Designing a minibinder against ribosomal protein bL9

The surface that this binder covered on bL9, a protein of the large ribosomal subunit from Pseudomonadota, had two main parts. One lay toward the N-terminus, where a helix and nearby loops mixed hydrophobic side chains with charged and polar ones. The other lay further along the chain, where a short helical stretch, strands and loops presented small polar residues, leucines and a proline.

Target sequence: MAQVELILLQRVEHLGQMGEVVKVKPGYARNFLLPQAKAVRATKQNRERFERERAHLEAQNLKRREEAERVAERVAGLTVTLIRQASDAGSLYGSVTSRDIADACGEASLGITRSQVLLVHPIKTLGLATVRVALHPEVLIDVVVNVARSPEEAEKQARGEAIMREESEYELETGEEVAEGPEQTA

Starting binder, 66 residues long: SIKELQEKAEQEMLQAMVEFLEEGKSKEELQKRLDEIEEKYRGKFGSPADLFPVLYYMSQILKAYQ

All structures and binding outcomes described here were predicted by computation, and none was measured in a laboratory.

In the starting model, the binder's first helix ran past target S115, L118 and P137. Its second helix made polar contacts with target Q10 and R11, and its third stretched from target A37, M18 and F50 past L57 to P137. Each mutant was made from the best design so far, called the parent, and was compared with it.

The swap P48I gave a predicted loss of binding. Proline 48, in the binder's third helix, had rested against target A37, whereas isoleucine met target L9 instead. Proline's ring restricts the backbone, so the swap may have cost a useful local shape that the new hydrophobic contact could not repay.

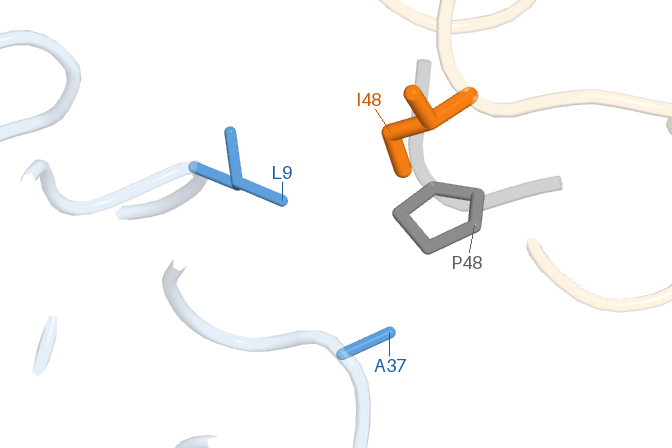
P48I is shown with the old side chain in gray, the new one in orange, and target L9 and A37 in blue. Only one of the repeated predictions is pictured each time, with dashes for its possible hydrogen bonds; the discussion ignores those that don't recur across predictions.

The V18E mutant came out far behind in the prediction. Valine 18, in the binder's first helix, had lain against target L118. With glutamate there, the binder could not be placed reliably on the target, so no new contacts could be read. A likely cause was the cost of stripping water from a charged group beside a hydrophobic surface.

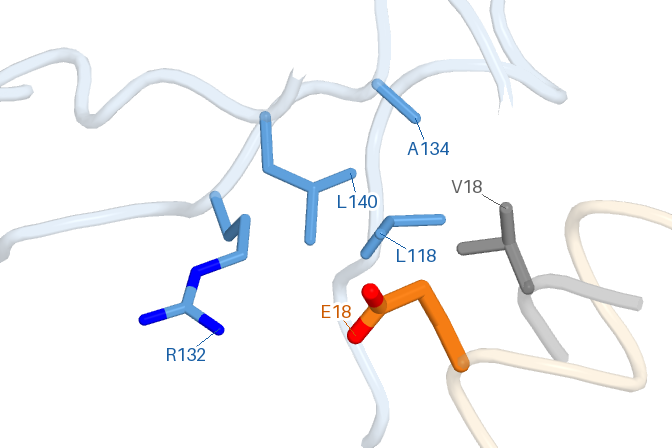
V18E is shown with target L118, R132, A134 and L140.

With V18L, predicted binding was greatly improved. Leucine kept the contact with target L118 and also reached Q116 and A134. Along the same helix, binder Q11 settled against target S115 and binder L14 against target Q116, while the salt bridge between binder E10 and target R64 disappeared. Leucine reaches further than valine and suits a helix better, and the closer fit apparently outweighed the lost charge pair. This mutant became the parent.

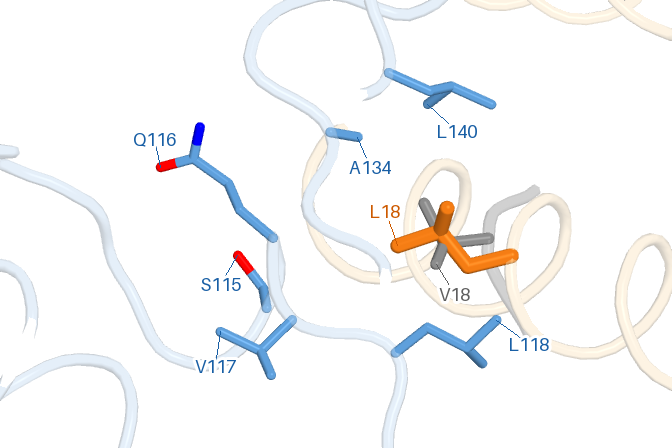
V18L is shown among target S115, Q116, V117, L118, A134 and L140.

A49S left predicted binding essentially unchanged. Neither alanine nor serine at this third-helix position made a lasting contact with the target, so the added hydroxyl seemed to have nothing to work with. The swap was not kept.

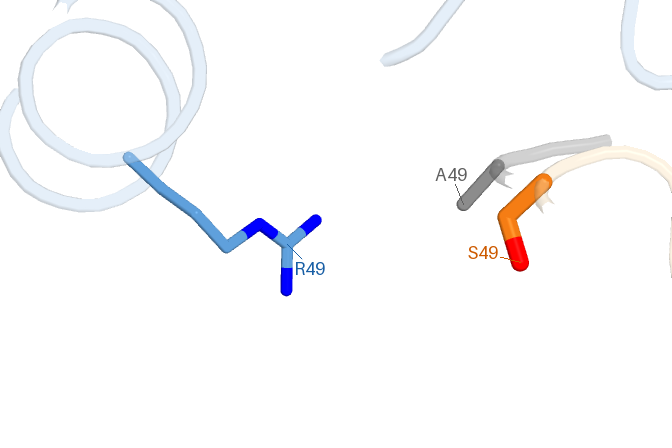
The binder swap A49S is shown with target R49.

The modelled interaction got much weaker with L18P. Proline touched target L118 and V120 but gave up leucine's contacts with Q116 and A134. Elsewhere, binder M17 and A64 lost target P137, and binder E22 lost target L118. Proline lacks the amide hydrogen needed for a helical hydrogen bond, so a distorted first helix could explain why the damage spread.

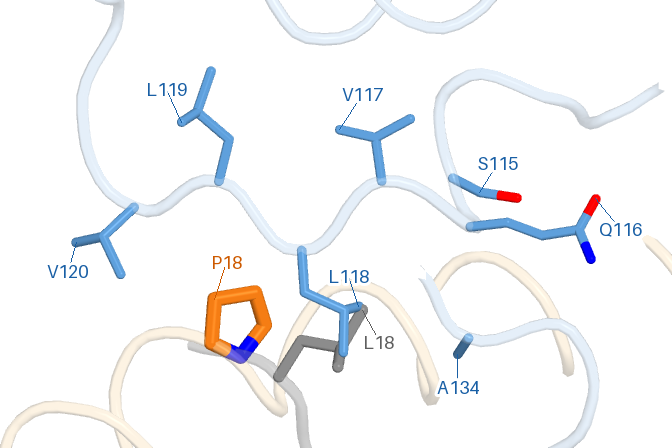
L18P is shown with target residues including Q116, L118, V120 and A134.

L18F brought a large predicted loss. Leucine had fitted against target Q116, L118 and A134, but phenylalanine left the model without a trustworthy arrangement of the complex. The rigid ring was probably too bulky for the site. Taken together, the variants at binder position 18 suggested that shape mattered as well as hydrophobicity, with leucine fitting best among those tried.

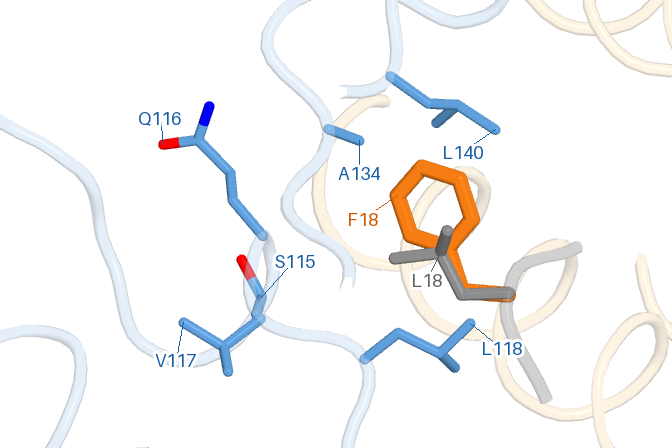
L18F is shown with target residues including Q116, L118, A134 and L140.

Y56Q was predicted to diminish binding sharply. Tyrosine 56, in the binder's third helix, had lain along target L57, E58 and N61, and glutamine retained only L57. An aromatic ring can cover a broad stretch of a helix surface, which a narrower, flexible amide presumably could not match.

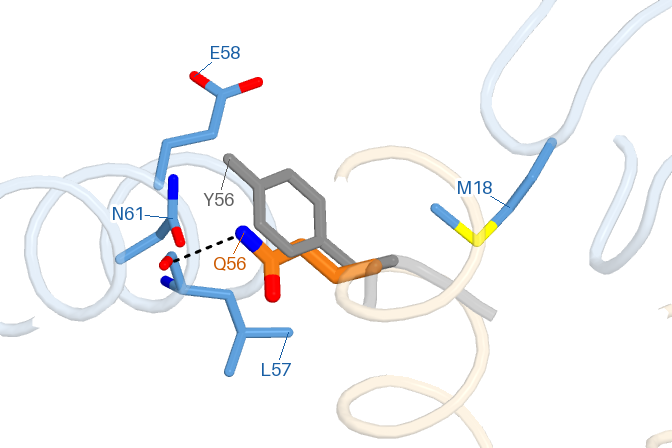
Y56Q is shown with target M18, L57, E58 and N61.

At the neighboring binder position, Y57I fell far behind the parent in the prediction. The tyrosine had rested on target P137, while isoleucine only grazed target N61, and binder L14 lost its contact with target Q116. Aromatic faces pair well with proline rings, and the shorter, branched isoleucine apparently offered no substitute.

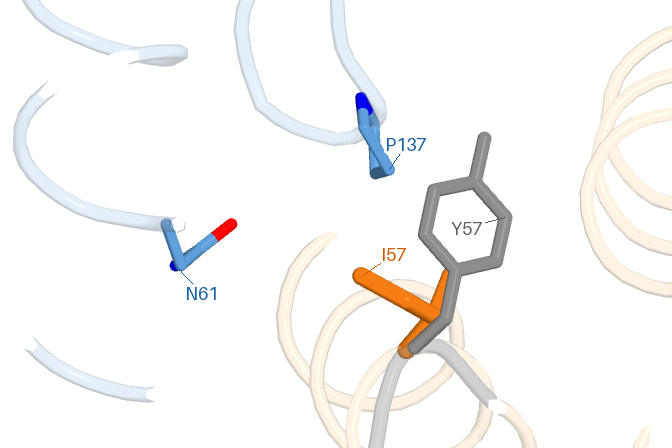
Y57I is shown with target N61 and P137.

Predicted binding was reduced by Q11F. Glutamine 11, in the binder's first helix, had touched target S115, and phenylalanine spread across T113, S115 and Q116. The wider contact did not by itself explain the loss. These target residues are all polar, however, and the ring may have shielded them from water without offering hydrogen bonds in return.

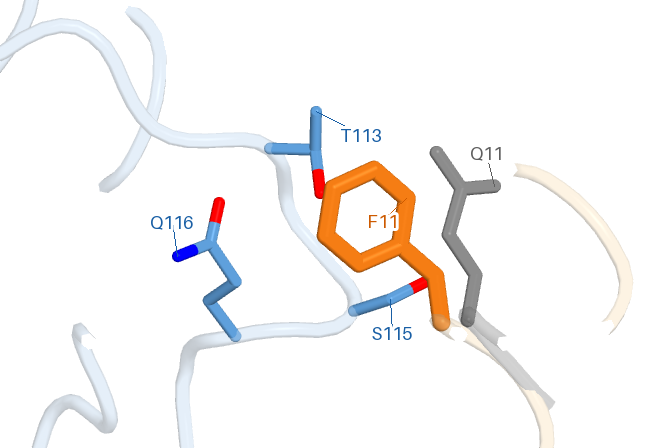
Q11F is shown with target T113, S115 and Q116.

R42L weakened the modelled interaction. Arginine 42, in the binder's second helix, had both leaned on target Q10 and formed a hydrogen bond with it. Leucine only just reached that residue. The loss plausibly reflected a shorter side chain with no polar tip to engage the glutamine.

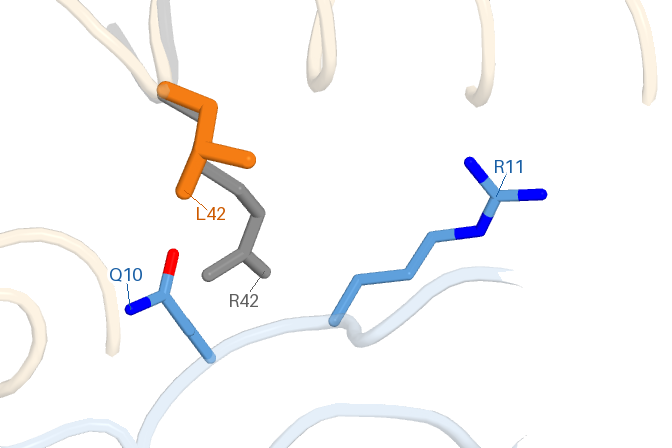
R42L is shown with target Q10 and R11, with the old binder laid onto the new pose.

For Y57R, the result was a large predicted loss. The binder's tyrosine contact with target P137 disappeared, and the arginine sat near target R64, bringing positive charges together. Repulsion may have contributed, but uncharged isoleucine had also fared badly here. The simplest shared explanation was the removal of the ring that lay against the proline.

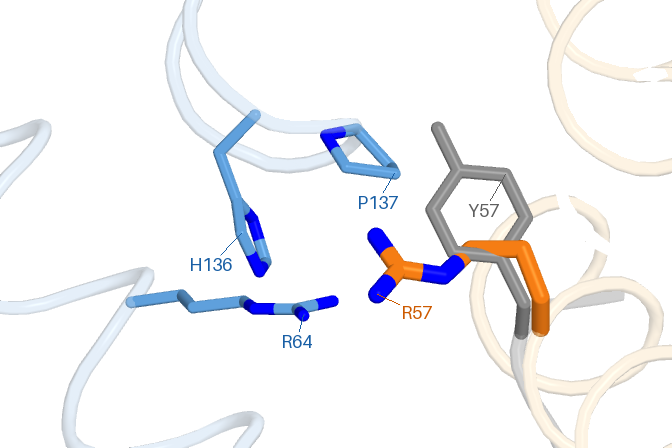
Y57R is shown with target R64, H136 and P137.

The Q11S mutant came out about level in the prediction and was not carried forward. Serine made only a marginal contact with target S115, and binder Y56 lost its contact with target N61. Set beside the phenylalanine result, this suggested that binder position 11 tolerated a small polar residue better than a large hydrophobic one.

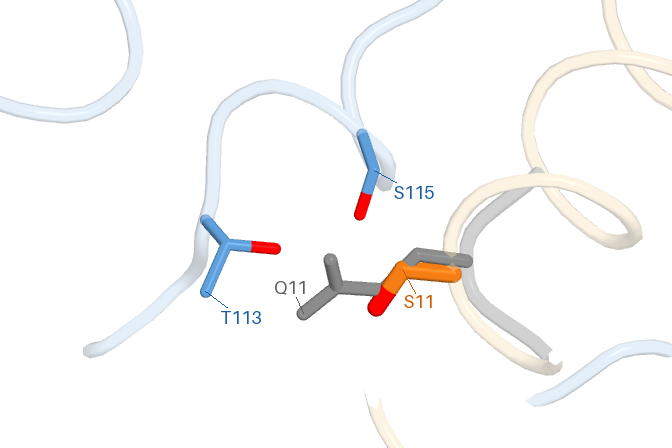
Q11S is shown with target T113 and S115.

L55A produced a predicted gain. Leucine 55, in the binder's third helix, had touched target Q10 and M18, and alanine kept only M18. The contacts did not explain the improvement, although relief of crowding or alanine's strong preference for helices could have helped. The new parent carried V18L+L55A.

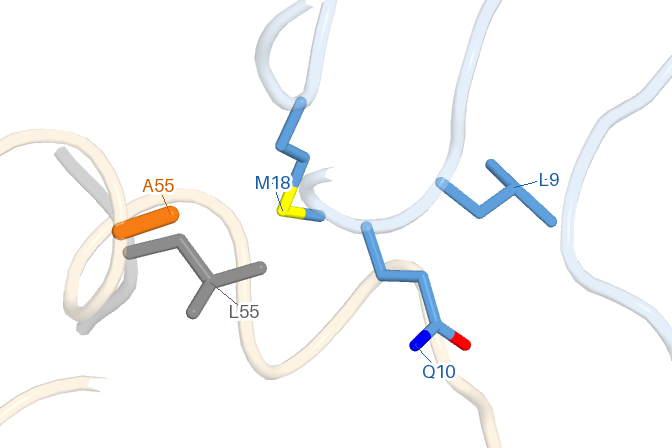
L55A is shown with target L9, Q10 and M18.

E22D made no appreciable difference to predicted binding. In the binder's first helix, glutamate and aspartate both lay against target L118. Shortening the side chain while keeping its charge seemed to matter little, and the parent retained glutamate.

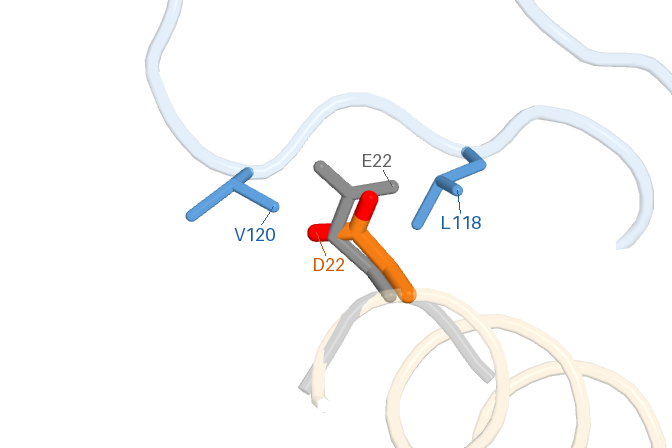
E22D is shown with target L118 and V120.

A49W was predicted to boost binding. In this parent, the binder's alanine had only brushed target M18 and R49. Tryptophan reached target L9, V40, N46, R49, F50 and E53. Binder P48 also gained a contact with target V40, while binder Q60 lost one with target N61. The large indole ring probably covered hydrophobic surface, including the carbon stems of charged residues, that neither alanine nor serine could reach. The swap was kept, making the parent V18L+A49W+L55A.

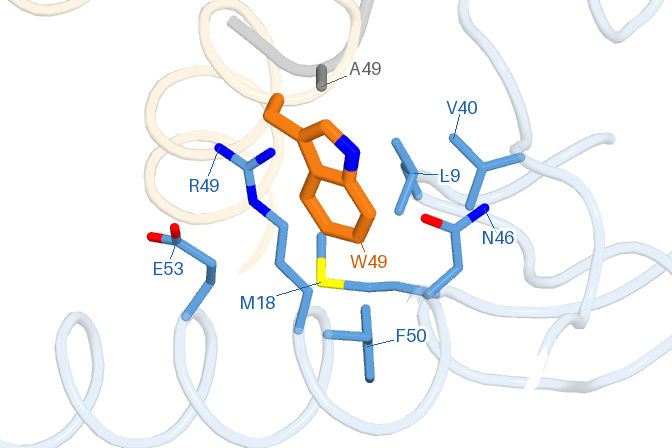
The binder swap A49W is shown among target L9, M18, V40, N46, R49, F50 and E53.

Y56E came out behind in the prediction. The binder's tyrosine had covered target M18, L57 and E58. Glutamate kept L57 and formed a salt bridge with target R54, but it also sat near the negative charge of target E58. Binder R42 gained a hydrogen bond to target Q10 and a contact with target K38, and binder A55 reached target Q10. These additions apparently did not make up for the missing ring and possible repulsion. Glutamine had also lost ground here, on an earlier parent, which pointed to the ring as the common factor.

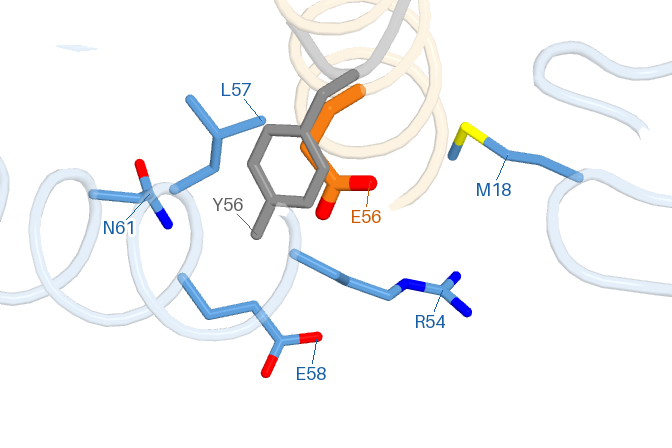
Y56E is shown with target M18, R54, L57, E58 and N61.

With I61L, the modelled interaction stayed about as strong as before. Both side chains met target P137 from the binder's third helix. Binder E22 picked up target V120, while binder L14 and M17 lost target P137. The isomers seemed to serve similarly despite these shifts, and the swap was not kept.

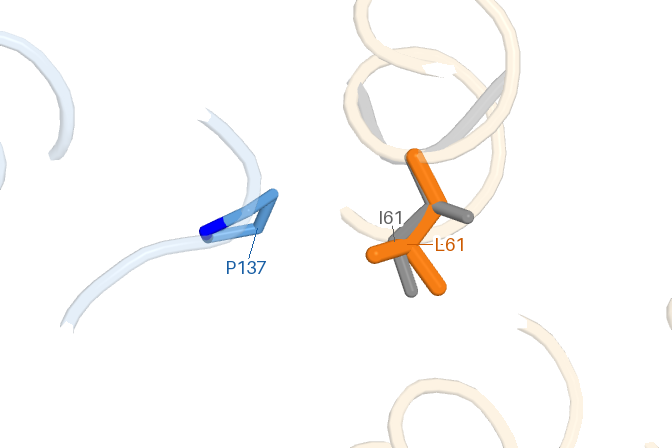
I61L is shown with target P137.

The best design overall was V18L+A49W+L55A. It showed a large predicted gain over the starting binder, and its interface was modelled with confidence.

Final binder sequence: SIKELQEKAEQEMLQAMLEFLEEGKSKEELQKRLDEIEEKYRGKFGSPWDLFPVAYYMSQILKAYQ

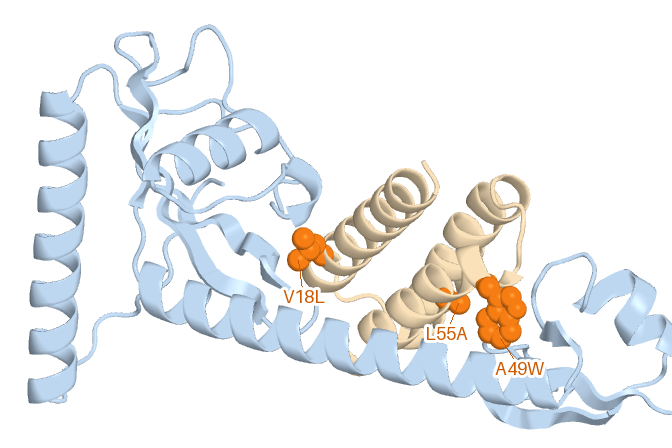
The final complex is shown with the target in pale blue, the binder in pale orange, and the side chains that differ from the start as orange spheres.

Against this target, the predictions favored well-fitted hydrophobic side chains on both parts of the surface. On one, they favored leucine at binder position 18 against target Q116, L118 and A134, and tyrosine at binder position 57 against target P137, with isoleucine or leucine at binder position 61 alongside. On the other, they favored tryptophan at binder position 49 against the patch around target L9, V40 and F50, tyrosine at binder position 56 across target M18, L57 and E58, and a small alanine at binder position 55. Binder F52 also made broad contact there, although no swap tested it.

The predictions also favored keeping the binder's P48 and its hydrogen-bonding R42, whose partner in the final model was target Q36, and they tolerated shorter polar side chains at binder positions 11 and 22. The binder changes they disfavored most were glutamate, proline or phenylalanine at position 18 and the swaps Y56Q, Y57I and Y57R. They also went against a bulky ring over the polar patch around target S115, and against trading a binder tyrosine for a charge that faced a like charge on the target, even when a new salt bridge came with it.